The target is an SMI1/KNR4 family protein from Streptomycetaceae. Its binding site spans helices, strands and loops, and mixes acidic side chains with arginines, glycines and nonpolar patches.

Target sequence: MVIAALSQVLPTDCGVDEHVDWAAAEAKWGSGFPADFVAFMSAYGAGSLTRDIGILQPLSSDFEEETETARYTWEMEGGREALDVDPSHILAWGATGGGDILGWLTTHADPDAWPVLVWERGSAEFRIHGCGMTEFLRKLLLDEFPTYPISLDLRSADWRFVHWSVARDRRCAGLDTYTGLPR

The starting design is a 64-residue minibinder with three helices: MTVQESFDRFVNRLLRFGFLDPDEMLRRLFSYYEYIAARKGPSEEVYEAFISARDSLRRRLRER

Structure prediction before any mutation:
Amino acid sequence: MVIAALSQVLPTDCGVDEHVDWAAAEAKWGSGFPADFVAFMSAYGAGSLTRDIGILQPLSSDFEEETETARYTWEMEGGREALDVDPSHILAWGATGGGDILGWLTTHADPDAWPVLVWERGSAEFRIHGCGMTEFLRKLLLDEFPTYPISLDLRSADWRFVHWSVARDRRCAGLDTYTGLPR
Amino acid sequence: MTVQESFDRFVNRLLRFGFLDPDEMLRRLFSYYEYIAARKGPSEEVYEAFISARDSLRRRLRER
């Protein structure tokens, strides 16, 4: 199962099936999406990992905004020179509170072959990782990268996933949005 | 994408997380200003976009 490895180390208990209209998402973005991202949206949805990583659903204005930001950053920071990829082949599925942008290079006709692209704001560098989104997140959680790939050091963080509707409901009930405990 | 839009999106990102304390959000916004100023030059346009974004962030934090 494409998400099984991630779900063994990241509980789904605060995830919500996003119920993405994939036909609409494919029409909007011009392609299908990786199977692991589809599975992620069913098991977790759009929400936060730790207190500092946001994961975006493809029909949200946030996904559109972060993708435009990633493409703008690519042009501004010479990513075309470094990686020889047209910015139209970048989609952003996440971002960090440190200004990192998490996405794909969408150069392959098969979305399951798209590598992860990271803009690491701290070093001002784009980096390509030869893995899919859920494998990237698993490796990040387990500290399996030879060089830590984002600007925030989250290796000591309390790793859990919280769907933004769960966080919203907790806030309305006067609870800590991330832990669900009394404030 | 305009400089103003870039700053406004960064503010939306900070508020999306909801977990950061307000002082940390402001520090990260200023750090973003320094990053943009280094790349595009410390122009009046960049500074005004930063100030507008900072005021927006402060207002939205008060509304929580």
């Amino acid at each position: 199962m494409v998400i099984a490895a991630l779900s063994q180390v990241l509980p789904t208990d605060c995830g919500v099936d996003e119920h993405v209209d994939w036909a609409a998402a494919e029409a909007k973005w011009g392609s299908g999406f990786p199977a692991d991202f589809v599975a992620f949206m069913s098991a977790y949805g759009a929400g936060s990992l730790t207190r500092d990583i946001g994961i975006l659903q493809p029909l949200s204005s946030d996904f559109e905004e972060e993708t435009e930001t990633a493409r703008y950053t690519w042009e501004m920071e010479g990513g075309r020179e470094a990686l020889d990829v047209d910015p139209s082949h970048i989609l952003a599925w996440g971002a960090t509170g440190g200004g990192d942008i998490l996405g794909w290079l969408t150069t392959h006709a098969d979305p399951d072959a798209w590598p992860v692209l990271v803009w690491e704001r701290g070093s001002a560098e784009f980096r390509i990782h030869g893995c899919g989104m859920t494998e990237f997140l698993r490796k990040l959680l387990l500290d399996e990268f030879p060089t830590y790939p984002i600007s925030l050091d989250l290796r000591s963080a309390d790793w859990r996933f919280v769907h933004w509707s769960v966080a919203r409901d907790r806030r309305c009930a006067g609870l800590d949005t991330y832990t669900g405990l009394p404030r | 994408m305009t400089v103003q839009e870039s700053f406004d999106r960064f503010v939306n990102r900070l508020l999306r997380f909801g977990f950061l304390d307000p002082d940390e959000m402001l520090r990260r916004l200023f750090s973003y200003y320094e990053y943009i100023a280094a790349r595009k030059g410390p122009s009046e346009e960049v500074y005004e976009a930063f100030i507008s974004a900072r005021d927006s962030l402060r207002r939205r934090l008060r509304e929580r």

All structures here are computed, and every statement about binding rests on a prediction of the interface rather than on a measurement.

## Mutant 1: S31D

Ser31, in the binder's second helix, hydrogen bonds to target Arg121. What does S31D do?

Prediction: The edit is expected to help, and it enters the running best. Asp31 only grazes Arg121, so direct contacts do not explain the gain, though a longer-range attraction between opposite charges may contribute.

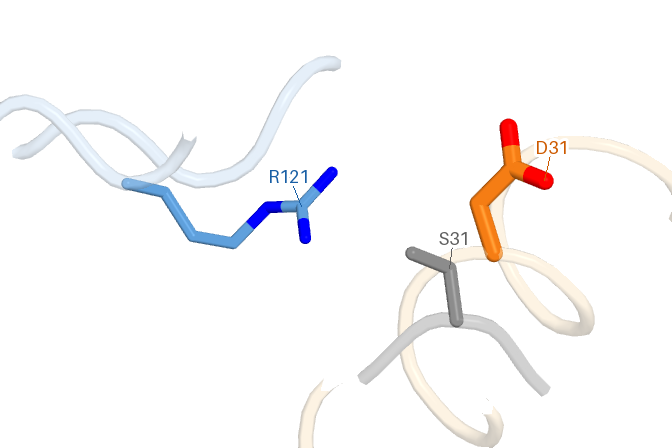
S31D beside target Arg121, with the old side chain in gray, the new one in orange and the target in blue. The close-ups each come from a single predicted structure, whose polar contacts are dashed; the description keeps to bonds found in a majority of the models.

## Mutant 2: R9D and R39K

In the binder's first helix, Arg9 forms a salt bridge with target Glu68 and hydrogen bonds to Thr69 and the Glu65 backbone. In the second, Arg39 pairs with target Glu77 and hydrogen bonds to its backbone. How do R9D and R39K fare together?

Prediction: This mutant is predicted to bind more weakly and is dropped. Its placement on the target is too uncertain to read contacts from. Charge repulsion at Asp9 is a plausible cause, but the edits are not separated here.

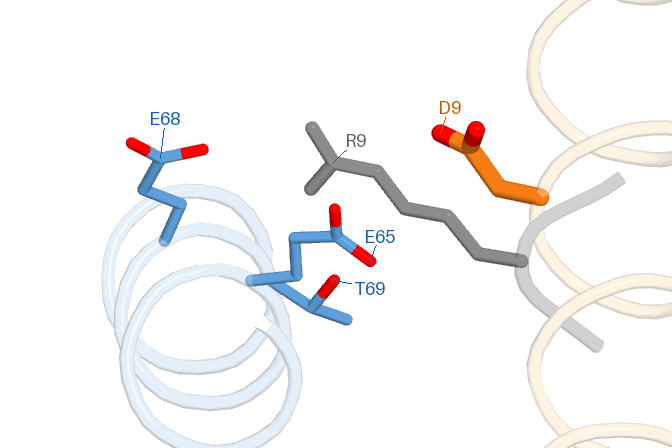
R9D with target Glu65, Glu68 and Thr69.

## Mutant 3: R39F

Binder Arg39 holds both the side chain and the backbone of target Glu77. What happens when R39F puts an aromatic ring there?

Prediction: The edit is expected to hurt badly, so Arg39 stays. No reliable bound arrangement emerges. Phenylalanine has neither the charge nor the hydrogen bond donors that Glu77 engages, which probably contributes.

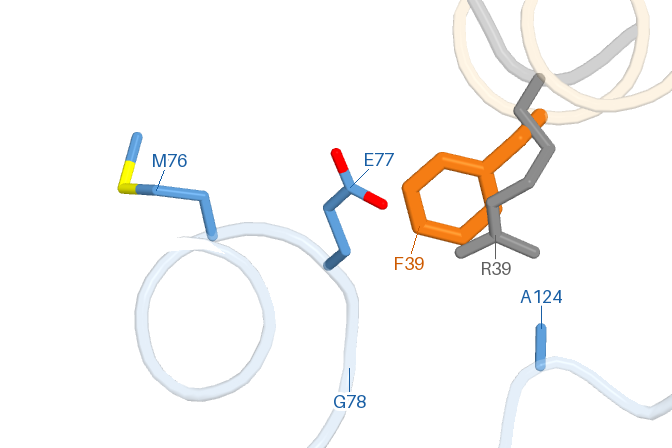
R39F with target Met76, Glu77, Gly78 and Ala124.

## Mutant 4: F19M and R39A

Phe19, in the loop after the binder's first helix, rests against target Ser48, Arg51, Val162, Ala167, Thr177 and Tyr178, while binder Arg39 pairs with Glu77. What follows from F19M with R39A?

Prediction: Weaker binding is predicted, and neither edit is kept. Met19 retains much of the packing but loses Ala167 and Thr177, and Ala39 makes no lasting contact. The missing salt bridge is a likely cost, although either edit could be responsible.

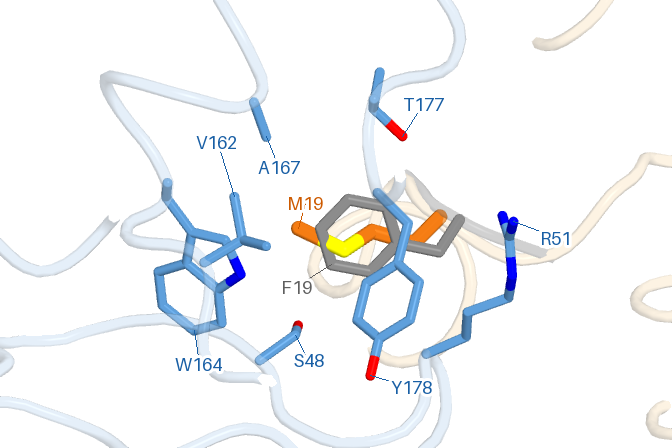
F19M among target residues including Ser48, Arg51, Val162 and Tyr178.

## Mutant 5: F17L

Phe17, at the end of the binder's first helix, lies against the target strand residues Asp52, Ile53 and Gly54. How does F17L compare?

Prediction: This mutant is predicted to bind much more tightly and becomes the running best. Leu17 still touches Asp52 and Ile53, and its backbone hydrogen bonds to target Ser48. Binder Arg13 gains packing and a hydrogen bond at the backbone of target Gly99, while binder Arg9 loses its bond to the Glu65 backbone. The smaller side chain may let the helix settle better against the strand.

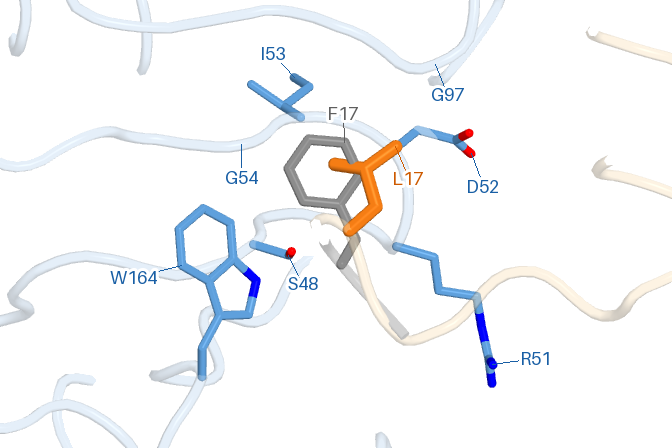
F17L with target residues including Ser48, Asp52, Ile53 and Gly54.

## Mutant 6: G18E and L20T

In the binder's loop, Gly18 only brushes target Arg171 and Thr177, and Leu20 lightly meets target Arg51 and Asp52. What do G18E and L20T bring?

Prediction: The pair is expected to help, and both edits carry forward. Glu18 forms a salt bridge with Arg171 and leans on target Ala167, while Thr20 makes only faint contacts. Binder Asn12 gains a hydrogen bond to target Glu65, though binder Arg16 lets go of target Trp164. The new charge pair is a reasonable explanation, but neither edit is tested alone.

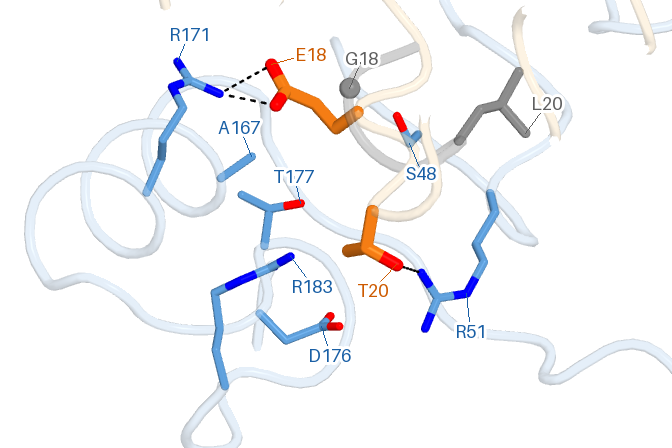
G18E and L20T with target residues including Ala167, Arg171, Asp176 and Thr177.

## Mutant 7: R13L and L17W

Arg13, in the binder's first helix, pairs with target Glu66 and contacts Ala95 and Gly99. Binder Leu17 sits against target Arg51, Asp52 and Ile53. What is the effect of R13L with L17W?

Prediction: Binding is predicted to be far weaker, and the running best stands. Leu13 loses the salt bridge and the hydrogen bond to Gly99, and Trp17 rests on target Gly54 instead of leucine's partners. Lost charge and excess bulk could both play a part.

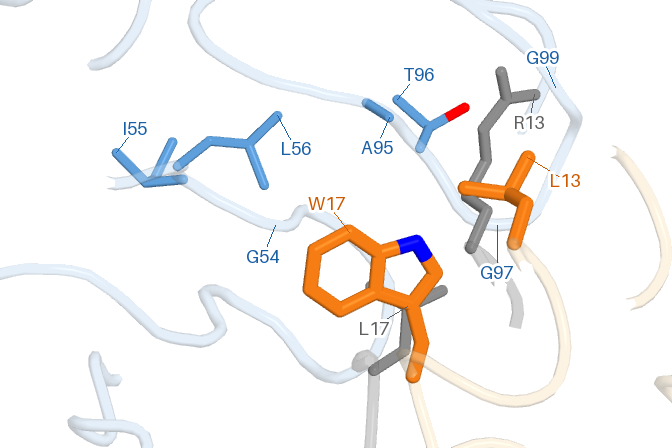
R13L and L17W with target residues including Gly54, Ala95, Thr96 and Gly99.

## Mutant 8: F19V and R39K

Binder Phe19 now touches target Asp52, and binder Arg39 still holds Glu77. Where do F19V and R39K leave the design?

Prediction: Little change is expected, and the edits are not adopted. Val19 touches target Arg51, and Lys39 keeps the Glu77 salt bridge without the backbone hydrogen bond. This suggests that positive charge is the main need at position 39, unless the two edits offset each other.

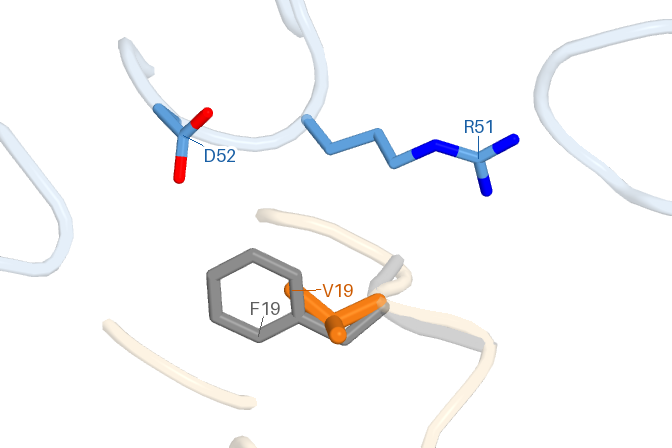
F19V with target Arg51 and Asp52.

## Mutant 9: R9D

Binder Arg9 lies along target Glu65, pairs with Glu68 and hydrogen bonds to Thr69. What does R9D do alone?

Prediction: It is expected to hurt greatly and is discarded. Asp9 keeps a hydrogen bond to Thr69, but the salt bridge disappears, and binder Met1, Asn12 and Arg13 also lose contacts. An acid facing the target's glutamates probably unsettles the first helix.

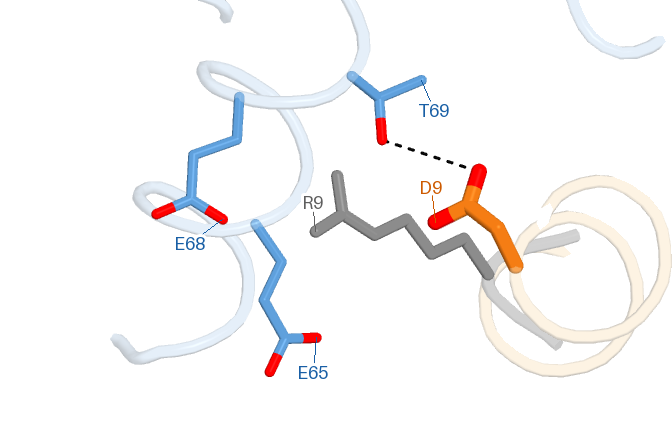
R9D beside target Glu65, Glu68 and Thr69.

## Mutant 10: L14M

Leu14, in the binder's first helix, just reaches target Gly97. Does L14M make a difference?

Prediction: The mutant is predicted to bind more weakly, so Leu14 remains. Met14 meets Gly97 just as lightly, while binder Asn12, Phe19 and Arg39 lose contacts. The local contact does not explain this, but flexible methionine might alter how the binder's helices sit.

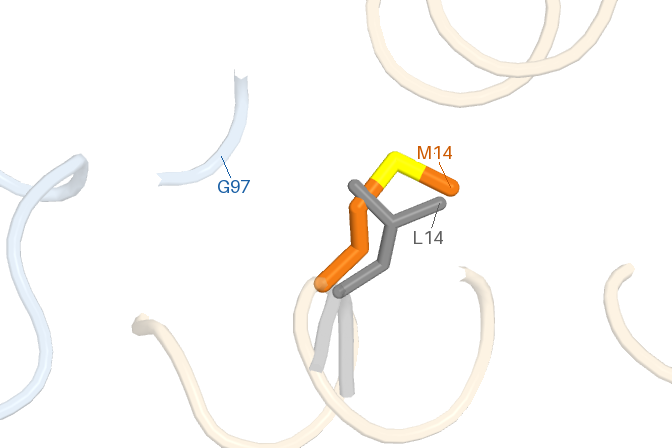
L14M with target Gly97.

## Mutant 11: R9V and F19M

Binder Arg9 engages target Glu65, Glu68 and Thr69, and binder Phe19 touches target Asp52. What comes of combining R9V and F19M?

Prediction: Tighter binding is predicted, and both edits join the running best. Val9 keeps only the packing against Glu65, and Met19 skims target Arg51. Binder Phe10 and Leu14 now press against target Gly97, and binder Arg13 against Glu66. A closer fit of the first helix may outweigh the lost salt bridge, though the credit cannot be assigned to either edit.

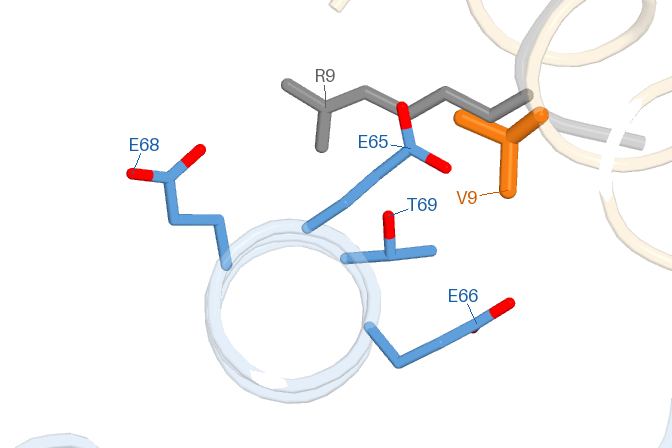
R9V with target Glu65, Glu66, Glu68 and Thr69.

## Mutant 12: F10Q

Phe10, in the binder's first helix, covers the target loop residues Gly97 and Gly99. How does the polar replacement F10Q fare?

Prediction: Binding is expected to stay about the same, and Phe10 is retained. Gln10 hydrogen bonds to the Gly97 backbone, and binder Arg13 gains packing against Gly99. These contacts may make up for the missing ring.

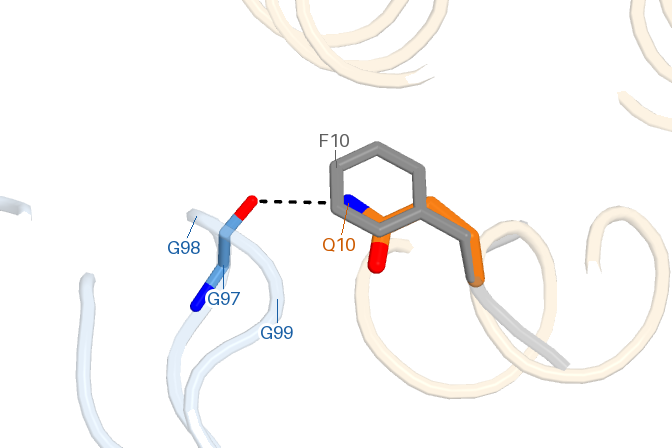
F10Q with target Gly97, Gly98 and Gly99.

## Mutant 13: Y32F and R58I

Tyr32 and Arg58, in the binder's second and third helices, have no persistent contact with the target. Do Y32F and R58I matter?

Prediction: The pair is expected neither to help nor to hurt, and is left out. The new side chains also stay off the target, which probably accounts for the result.

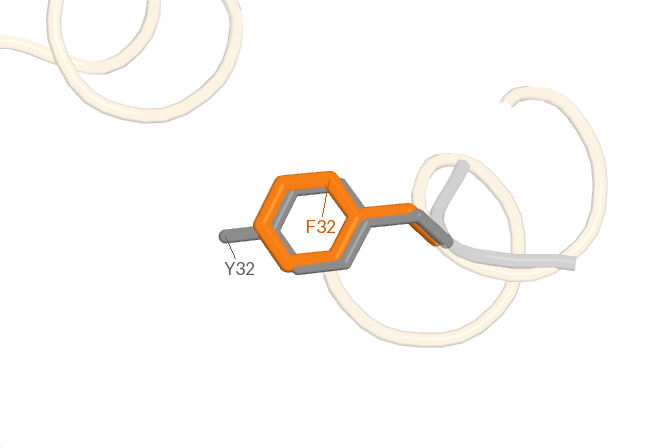
Y32F, with no target residue near enough to draw.

## Mutant 14: L26A

Leu26, in the binder's second helix, has no regular partner on the target. What happens when L26A shortens it?

Prediction: Predicted binding is essentially unchanged, and the running best keeps Leu26. Ala26 finds no partner either, so this position seems to contribute little to the interface.

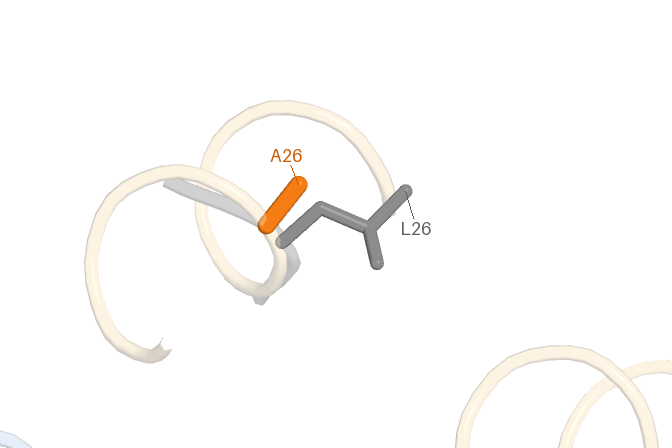
L26A, with no target residue close enough to show.

## Mutant 15: N12D and R39V

Asn12, in the binder's first helix, hydrogen bonds to target Asp62 and Glu65. Binder Arg39 holds target Glu77 and touches Ala124. What do N12D and R39V do?

Prediction: This mutant is predicted to bind much more weakly and is set aside. Asp12 loses the hydrogen bonds and puts a negative charge near Glu65, while Val39 trades the salt bridge for contact with target Met76. Both changes plausibly suit this acidic surface poorly, but their shares are unknown.

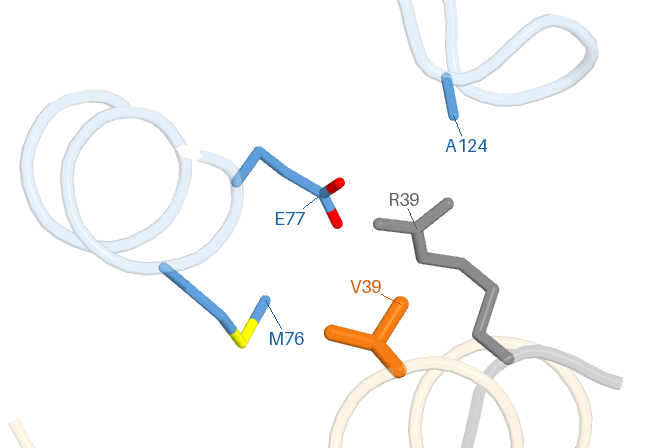
R39V with target Met76, Glu77 and Ala124.

## The overall best design

The best design is mutant 11, which carries R9V, F17L, G18E, F19M, L20T and S31D. It is predicted to bind far more tightly than the start, and its interface is modelled with confidence.

Final sequence: MTVQESFDVFVNRLLRLEMTDPDEMLRRLFDYYEYIAARKGPSEEVYEAFISARDSLRRRLRER

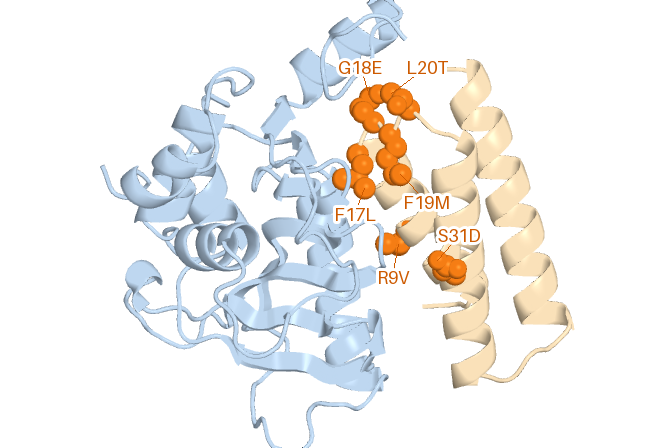
The final complex, with the target in pale blue, the binder in pale orange and the side chains that differ from the start as orange spheres.

## What this target wants

The predictions favor positive charges and hydrogen bond donors facing most of the site's acids. Binder Arg13 and Arg16 pair with target Glu66, Arg16 also with Asp62, and Arg28 with Asp52, while Asn12 bonds to Asp62 and Glu65. Binder position 39 appears to need arginine or lysine for target Glu77.

For packing, the predictions favor leucine over phenylalanine at binder position 17 and over methionine at 14. Position 10 accepts phenylalanine or glutamine against the target's glycine loop. Binder Val9 with Met19 is favored as a pair, as is Glu18 with Thr20, where the glutamate meets target Arg171. Aspartate is preferred to serine at binder position 31, near target Arg121.

The predictions argue against an acid at binder position 9 and an uncharged residue at 39. On the weaker evidence of paired edits, they also discourage an acid at 12, loss of arginine at 13 and tryptophan at 17.